# A Nanobody Against Glutaredoxin from Georgenia

The target is a glutaredoxin from the bacterium Georgenia: MSTSPARVTVVTAPGCPFYAGVVNTLDKLAERHDLTVIEVLAQTPEGMVLVDEFRPAMMPLVLVDGVYFSEGVLPAERLEQRLAETRSA

The starting binder is a nanobody, numbered sequentially along the chain: QVQLVESGGGLVQAGGSLRLSCGASGTILNIVRQGWYRQASGKQRELVASIYRDGPTEYADSVKGRFTISRDNAKNTVYLQMNSLKPEDTAVYYCKAVIWEGNRRLHYWGQGTQVTVSS

Computed backbone of the complex, before any changes:
């Protein structure tokens, strides 16, 4: 009867103006959903692979369970819907 | 890893006071934010009070002026002083911590402590 926490990966660069808003949104969603947030800096080997694969036009790049979700401003309502779908499936 | 243990709950008459404690072990120095949430029977869990590592605090409107959150860094402990308690404050109270473990932002919850305020 257990579900795995959603894994939300945030690929970012130093000084990104949207980073704080993204993290604050994820903190609020974590109050209602079982999720973990992983920060990846774009200049690390892991970050460069993700940037090359997904080619975001803006940072942060947000992945949910390894799948592209958003870039720049995080759409909180849409993410909450995605998280609700993965808890029971 | 971090473990949170609440204490200080119990039964108290309306108008009384209780002090909740939340001890944290593990990587306490990487805590971004700690707080208290409560859940009354049949209701959603709600924020009561929180405190950030660098000092700022937040309170639910329903508890402002009656509850005070504080932290003792030497003991790795967060407190919730609850004064002028009302029956509406009856709930299970949960401690929460938001931390960084390396590059992971994690949310830890305690097991909860019951607070019951009799009229």
């Amino acid at each position: 009867m257990s579900t795995s926490p959603a894994r939300v990966t945030v690929v970012t660069a130093p000084g990104c103006p949207f980073y704080a808003g993204v993290v604050n949104t994820l903190d609020k969603l974590a109050e209602r959903h079982d999720l973990t947030v992983i920060e990846v800096l774009a200049q690390t080997p892991e970050g460069m692979v993700l940037v090359d694969e997904f080619r975001p036009a803006m940072m942060p790049l947000v992945l949910v369970d390894g799948v592209y979700f958003s870039e720049g401003v995080l759409p909180a309502e849409r993410l909450e819907q995605r998280l609700a779908e993965t808890r029971s499936a | 890893q971090v473990q949170l243990v609440e204490s200080g709950g119990g039964l108290v008459q309306a108008g009384g006071s209780l002090r909740l404690s939340c001890g944290a072990s593990g990587t306490i120095l990487n805590i971004v934010r700690q707080g208290w949430y409560r859940q009354a029977s049949g209701k959603q869990r709600e924020l009561v009070a929180s405190i950030y590592r660098d000092g700022p605090t937040e309170y639910a409107d329903s508890v402002k002026g009656r509850f005070t959150i504080s932290r003792d860094n030497a003991k790795n402990t967060v407190y919730l002083q609850m004064n002028s308690l009302k029956p509406e404050d009856t709930a299970v109270y949960y401690c929460k911590a938001v931390i960084w473990e390396g590059n992971r932002r994690l949310h830890y919850w305690g097991q909860g402590t019951q607070v019951t305020v009799s009229s």

Every structure and every verdict on binding below was computed from a model of the interface, not measured.

1. The first design carried R104E + H107Y, both in CDR3. In the starting nanobody, R104 packed against the target's I38, on a strand, while H107 hydrogen-bonded to D27 and lay against D27 and A30, on a helix. The R104E + H107Y mutant was predicted to bind the target more avidly than the starting design, and it became the reference. Y107 kept the hydrogen bond to D27 and its packing on D27 and A30, and added L35 and V37. E104 moved to T36. Two smaller packing contacts, N103 on E39 and R105 on D27, were lost. The larger aromatic ring probably covered more nonpolar surface, though the two mutations were not tested apart.

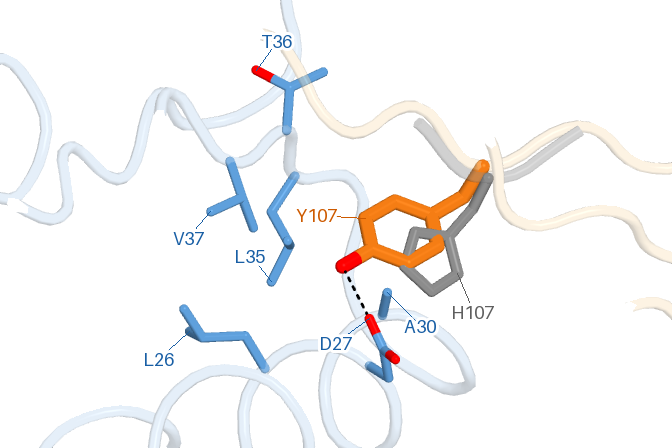
H107Y in close-up, with the old side chain gray, the new one orange and target residues, including D27, A30, L35 and V37, blue. In every panel, a dashed line is a polar contact in that particular model; the discussion ignores those that don't recur across predictions.

2. The next design changed V32L in CDR1. V32 made no lasting contact with the target in the reference. Per the model, V32L probably lowered affinity for the target by a wide margin, so the reference stood. The nanobody could no longer be placed on the target with confidence, and no contacts can be read for L32. Since V32 did not touch the target, the contacts do not explain the result. Leucine is slightly larger than valine, and the effect may have arisen within the nanobody itself.

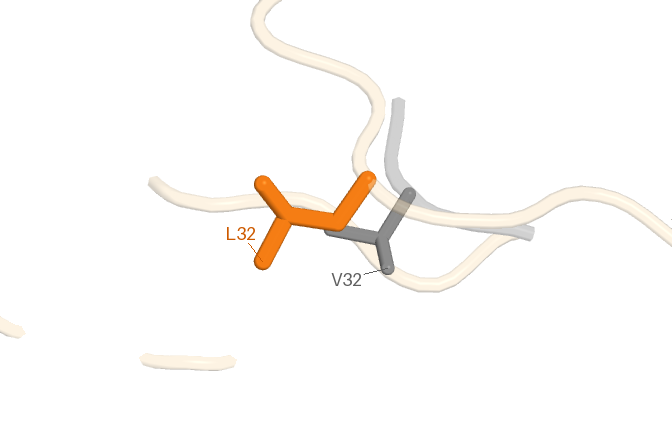
V32L in close-up, with no target residue near enough to be drawn.

3. Two neighbors in CDR3 were then replaced together, L106R + Y107R. L106 packed on the target's T36. Y107 hydrogen-bonded to D27 and packed on D27, A30, L35 and V37. For this binder, L106R + Y107R was predicted to hinder binding severely, and the reference was kept. The model gave no reliable placement for either arginine. D27 might seem to welcome positive charge, but A30, L35 and V37 are nonpolar and probably suited the tyrosine ring better. The pair does not show how much each mutation cost.

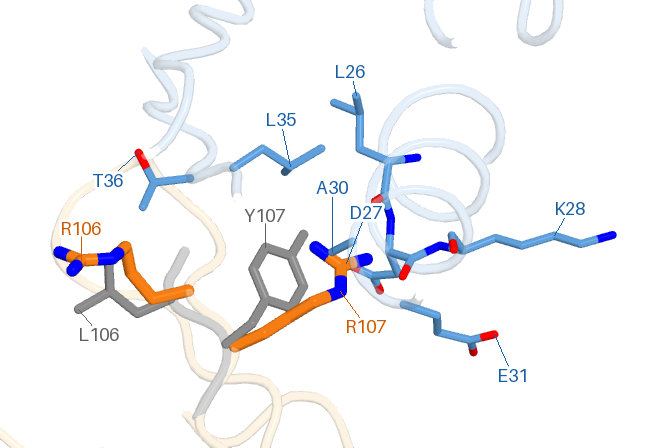
L106R and Y107R laid onto the earlier design's pose, near D27, A30, L35 and T36 of the target.

4. E101R reversed a charge in CDR3. E101 had no stable contact with the target. According to the prediction, E101R made the binder no better or worse at holding the target, and the reference was left unchanged. R101 made no stable contact either. The side chain probably sat too far from the target for its charge to matter much.

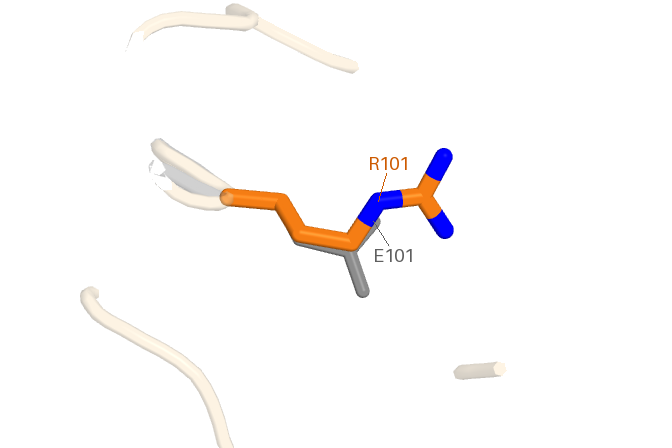
E101R in close-up, with no target residue near enough to be drawn.

5. The next design joined N103D + R105F in CDR3. N103 paired backbone to backbone with the target's E39, and its side chain also hydrogen-bonded to the backbone of E39. R105 formed a salt bridge with D27, paired through its backbone with V37, and packed on V23 and V37. The model suggested that N103D + R105F left affinity for the target far lower than before, so the reference remained. Neither new residue could be placed reliably. Phenylalanine has no charge with which to answer D27, and aspartate brings a negative charge close to E39. Either change may have hurt, and this design cannot separate them.

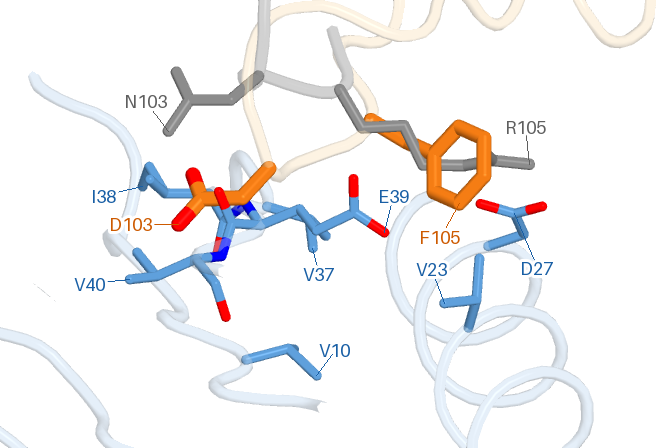
N103D and R105F laid onto the earlier design's pose, near V23, D27, V37 and E39 of the target.

6. T57I in CDR2 was combined with K96R in CDR3. T57 had no lasting contact with the target, and K96 only came near the helix residues D27 and E31. Judged against the reference, the T57I + K96R variant's predicted hold on the target was firmer, and it became the new reference. I57 still touched nothing steadily. R96 formed a salt bridge with E31, packed on it, and hydrogen-bonded to the backbone of D27. Arginine's broad charged group can make several polar contacts at once, which probably helped here, although T57I was not tested alone.

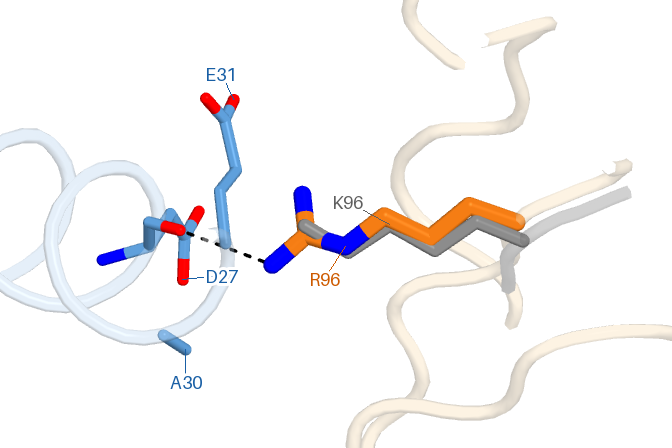
K96R in close-up, beside D27, A30 and E31 of the target.

7. N103H + L106Y altered two CDR3 positions. N103 held E39 through both its backbone and its side chain, and L106 packed on T36. The N103H + L106Y mutant was expected to bind the target less avidly than the reference, which was retained. H103 kept the backbone pairing but lost the side-chain hydrogen bond to the backbone of E39. Y106 still packed on T36, while R96 no longer packed on E31. The lost hydrogen bond is a plausible cause, but the two mutations came together.

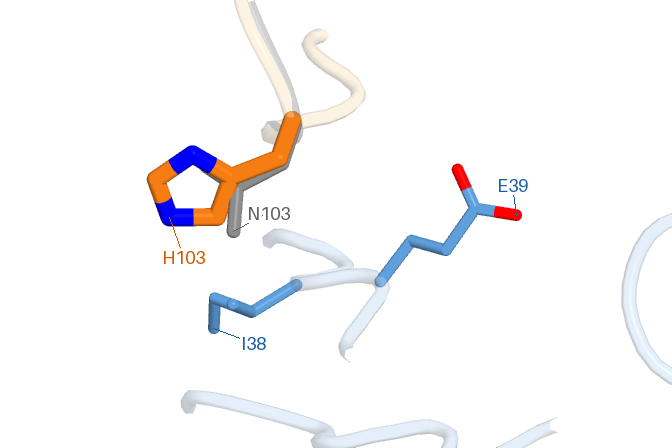
N103H in close-up, beside I38 and E39 of the target.

8. Y52K in CDR2 was paired with R105K in CDR3. Y52 hydrogen-bonded to the target's N24. R105 bridged to D27, paired through its backbone with V37, and packed on V23, D27 and V37. Per the model, Y52K + R105K probably lowered affinity for the target, and the reference held its place. K52 lost the contact with N24. K105 kept its salt bridge and backbone pairing but none of its packing. Elsewhere, R33 gained a salt bridge with D27 and E104 packed on T36, while R96 lost its salt bridge with E31 and its hydrogen bond to the backbone of D27. Lysine's slimmer end probably covered less surface than arginine's, but with so many shifts no single cause stands out.

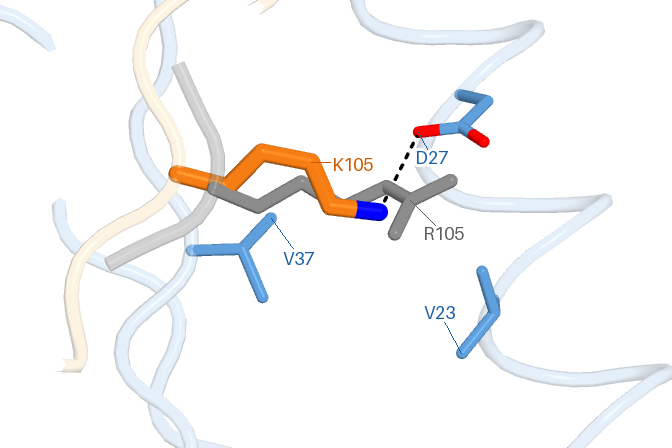
R105K in close-up, beside V23, D27 and V37 of the target.

9. Y107F removed a single hydroxyl group from CDR3. Y107 hydrogen-bonded to D27 and packed on D27, A30, L35 and V37. For this binder, Y107F was predicted to hinder binding strongly, and the reference stayed. F107 kept all of the packing and lost only the hydrogen bond. As the two side chains differ only in that hydroxyl, its bond to D27 was probably worth a great deal.

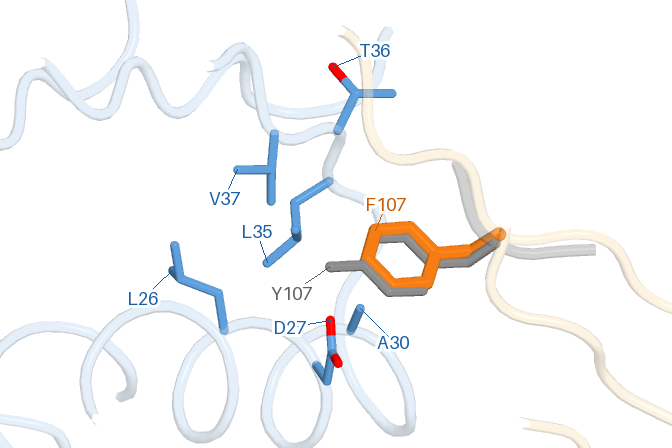
Y107F in close-up, beside D27, A30, L35 and V37 of the target.

10. Y107W put a larger aromatic side chain at the same CDR3 position, where Y107 joined a hydrogen bond to D27 with packing on D27, A30, L35 and V37. According to the prediction, Y107W made the binder far worse at holding the target, so the reference did not change. W107 kept the hydrogen bond and the packing on A30, L35 and V37, losing only the packing on D27. That small loss hardly accounts for so large a drop. Tryptophan's extra bulk may have fitted poorly.

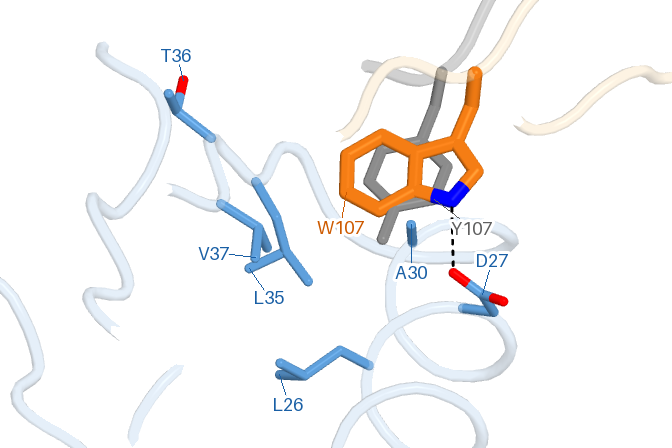
Y107W in close-up, beside D27, A30, L35 and V37 of the target.

11. L106Y was next made alone. L106, in CDR3, packed on the target's T36. The model suggested that L106Y left affinity for the target about where it was, and the reference was not replaced. Y106 packed on T36 as leucine had, though R96 lost its packing on E31. Either side chain could probably cover this small contact. The result also suggests that N103H, rather than L106Y, accounted for most of the loss when the two were combined.

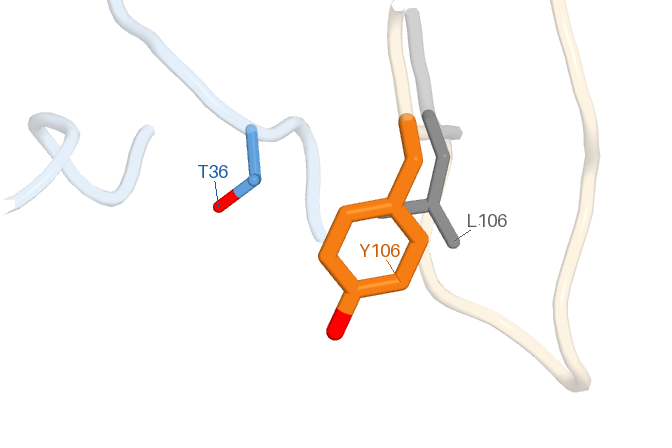
L106Y in close-up, beside T36 of the target.

12. R33Y changed CDR1. R33 came near D27 and E31 on the target's helix without settling into a lasting contact. Judged against the reference, the R33Y variant's predicted hold on the target was firmer, and it became the new reference. Y33 made no stable contact with the target, so the contacts do not explain the gain. They show only that a positive charge at this position was not needed, even close to two acidic residues.

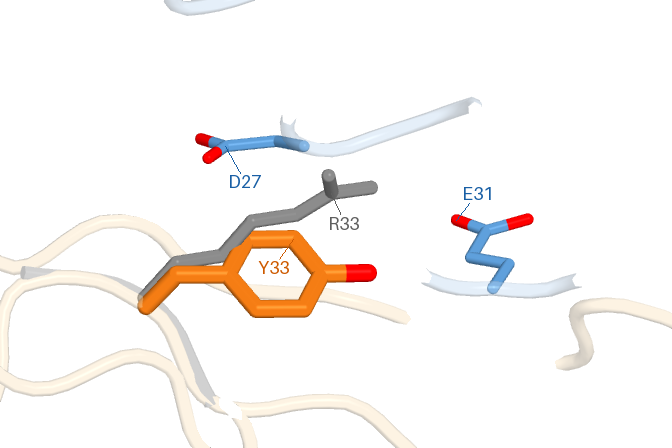
R33Y in close-up, beside D27 and E31 of the target.

13. R53S in CDR2 came with R96K in CDR3. R53 had no steady contact with the target. R96 formed a salt bridge with E31, packed on it, and hydrogen-bonded to the backbone of D27. The R53S + R96K mutant was predicted to bind the target far less avidly than the reference, which was kept. S53 touched nothing steadily. K96 retained the salt bridge but lost the other two contacts, and L106 no longer packed on T36. The losses around R96 probably mattered, though this pair alone cannot prove it.

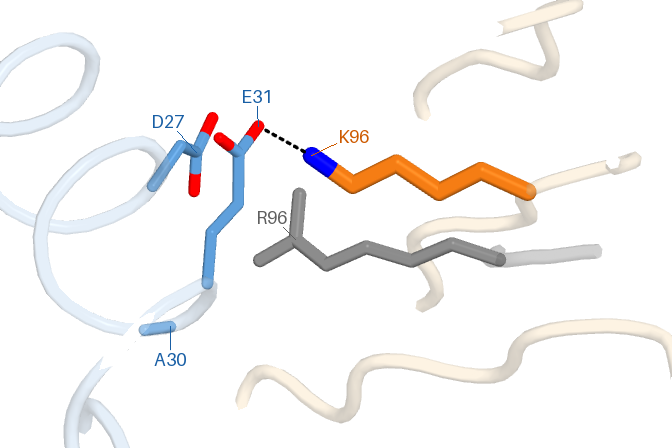
R96K, from the design that also carried R53S, beside D27, A30 and E31 of the target.

14. N103Q + Y107G changed two CDR3 residues. N103 held E39 through its backbone and side chain, and Y107 combined its hydrogen bond to D27 with packing on D27, A30, L35 and V37. Per the model, N103Q + Y107G probably lowered affinity for the target sharply, and the reference stood. Neither residue had a dependable placement. Glycine has no side chain to replace the ring or its hydroxyl, a likely source of loss, but the share due to N103Q is unknown.

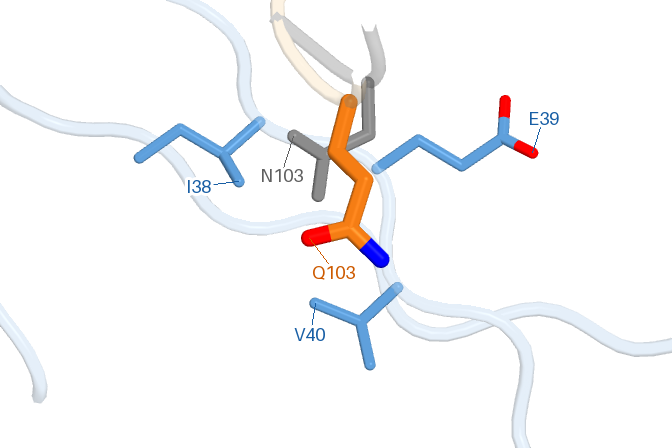
N103Q in close-up, beside I38, E39 and V40 of the target.

15. R96K was then tested alone. R96, in CDR3, bridged to E31, packed on it, and hydrogen-bonded to the backbone of D27. For this binder, R96K by itself was predicted to hinder binding badly, and the reference remained. K96 kept only the salt bridge. Both side chains are positively charged, so charge alone was evidently not enough. Arginine's larger, flatter charged group probably supplied the rest. The earlier drop with R53S therefore needed no contribution from position 53.

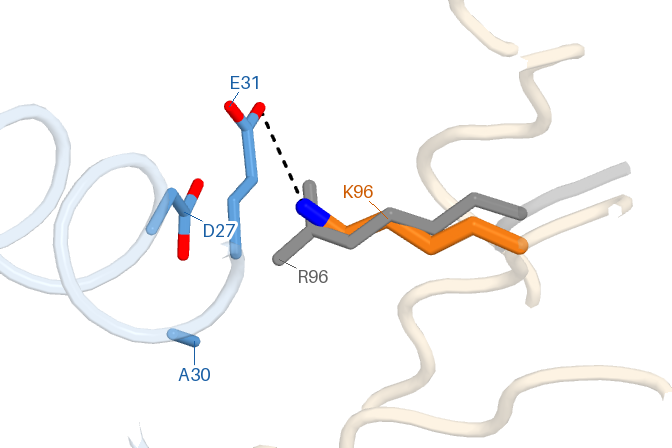
R96K as a single mutation, beside D27, A30 and E31 of the target.

16. Y33Q in CDR1 was joined to R105Q in CDR3. Y33 had no steady contact with the target. R105 formed a salt bridge with D27, paired through its backbone with V37, and packed on V23. According to the prediction, Y33Q + R105Q made the binder much worse at holding the target, so the reference was unchanged. Neither glutamine could be placed reliably. Glutamine is neutral and cannot form a salt bridge with D27, which probably contributed, but the effect of Y33Q was not isolated.

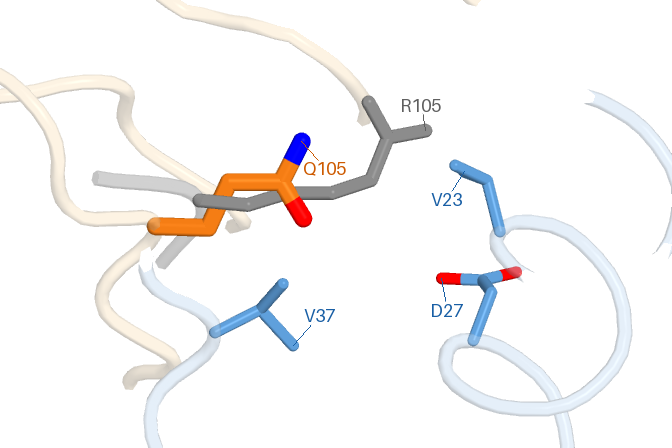
R105Q in close-up, beside V23, D27 and V37 of the target.

17. E104Q replaced a charged side chain in CDR3 with a neutral one of similar size. E104 lay near T36, V37 and I38 but held none of them firmly. The model suggested that E104Q left affinity for the target roughly where it was, and the reference was retained. Q104 stayed near the same three residues, again without a firm contact. The negative charge probably did little work here.

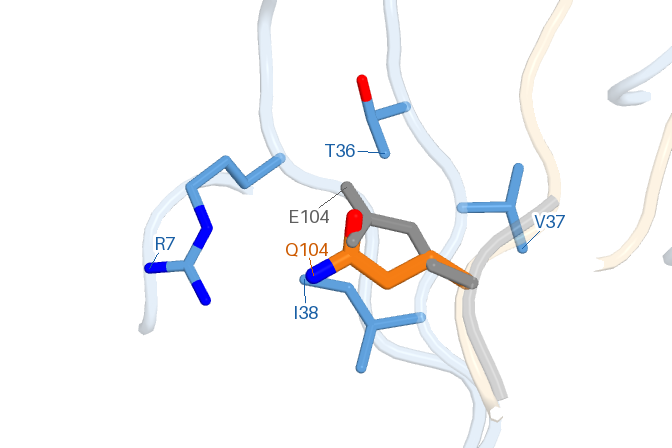
E104Q in close-up, beside R7, T36, V37 and I38 of the target.

18. R96K appeared once more, now with I99V, also in CDR3. R96 had its salt bridge and packing on E31 and its hydrogen bond to the backbone of D27, while I99 had no steady contact with the target. Judged against the reference, the R96K + I99V variant's predicted hold on the target was far looser, and the reference stayed. K96 again kept only the salt bridge, and V99 made no steady contact. R96K alone had already been predicted to cause a large loss, so it probably explains much of this one. Any effect of I99V remains unknown.

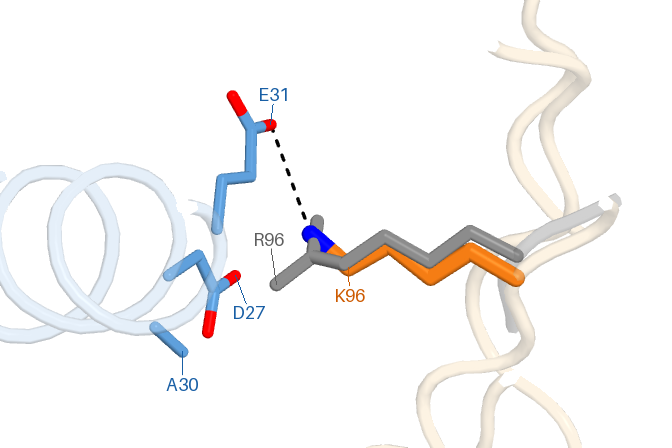
R96K, from the design that also carried I99V, beside D27, A30 and E31 of the target.

The best design overall was therefore the one completed by R33Y. It carries R33Y, T57I, K96R, R104E and H107Y, and is predicted to bind far more strongly than the starting nanobody: QVQLVESGGGLVQAGGSLRLSCGASGTILNIVYQGWYRQASGKQRELVASIYRDGPIEYADSVKGRFTISRDNAKNTVYLQMNSLKPEDTAVYYCRAVIWEGNERLYYWGQGTQVTVSS

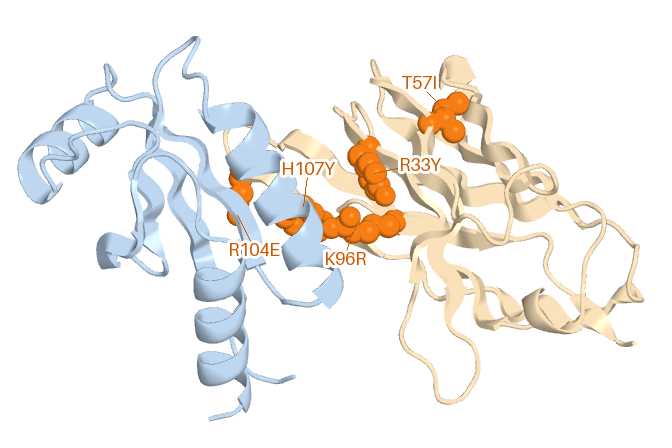
The whole final complex, with the target pale blue, the nanobody pale orange and the side chains that differ from the start shown as orange spheres.

**What this target wants from a binder**

The predictions favor a CDR3 that lies along the target's strand residues T36 to E39 while reaching the acidic helix residues D27 and E31. Position 107 calls for tyrosine, whose ring covers A30, L35 and V37 while its hydroxyl group serves D27. Phenylalanine and tryptophan were each predicted to be far worse, so neither packing alone nor a larger ring was enough. Position 96 favors arginine, because lysine kept the salt bridge with E31 but not the other contacts.

Position 105 also appears to favor arginine, which pairs its charge with D27, and position 103 favors asparagine, whose side chain reaches the backbone of E39. Their replacements were always tested in company, so these two lessons are less certain. Position 106 needs only modest packing on T36, and leucine and tyrosine served about equally. W100 on E39 and Y37 on E31 also belong to the interface, but neither was varied.

Contact is not the whole story. R33Y was predicted to help and V32L to do great harm, though neither position held the target steadily, so CDR1 deserves care. Positions 101 and 104 tolerated a change of charge. The predictions advise against losing the hydroxyl group at 107, trading arginine for lysine at 96, or assuming that positive charge alone will satisfy the acidic helix.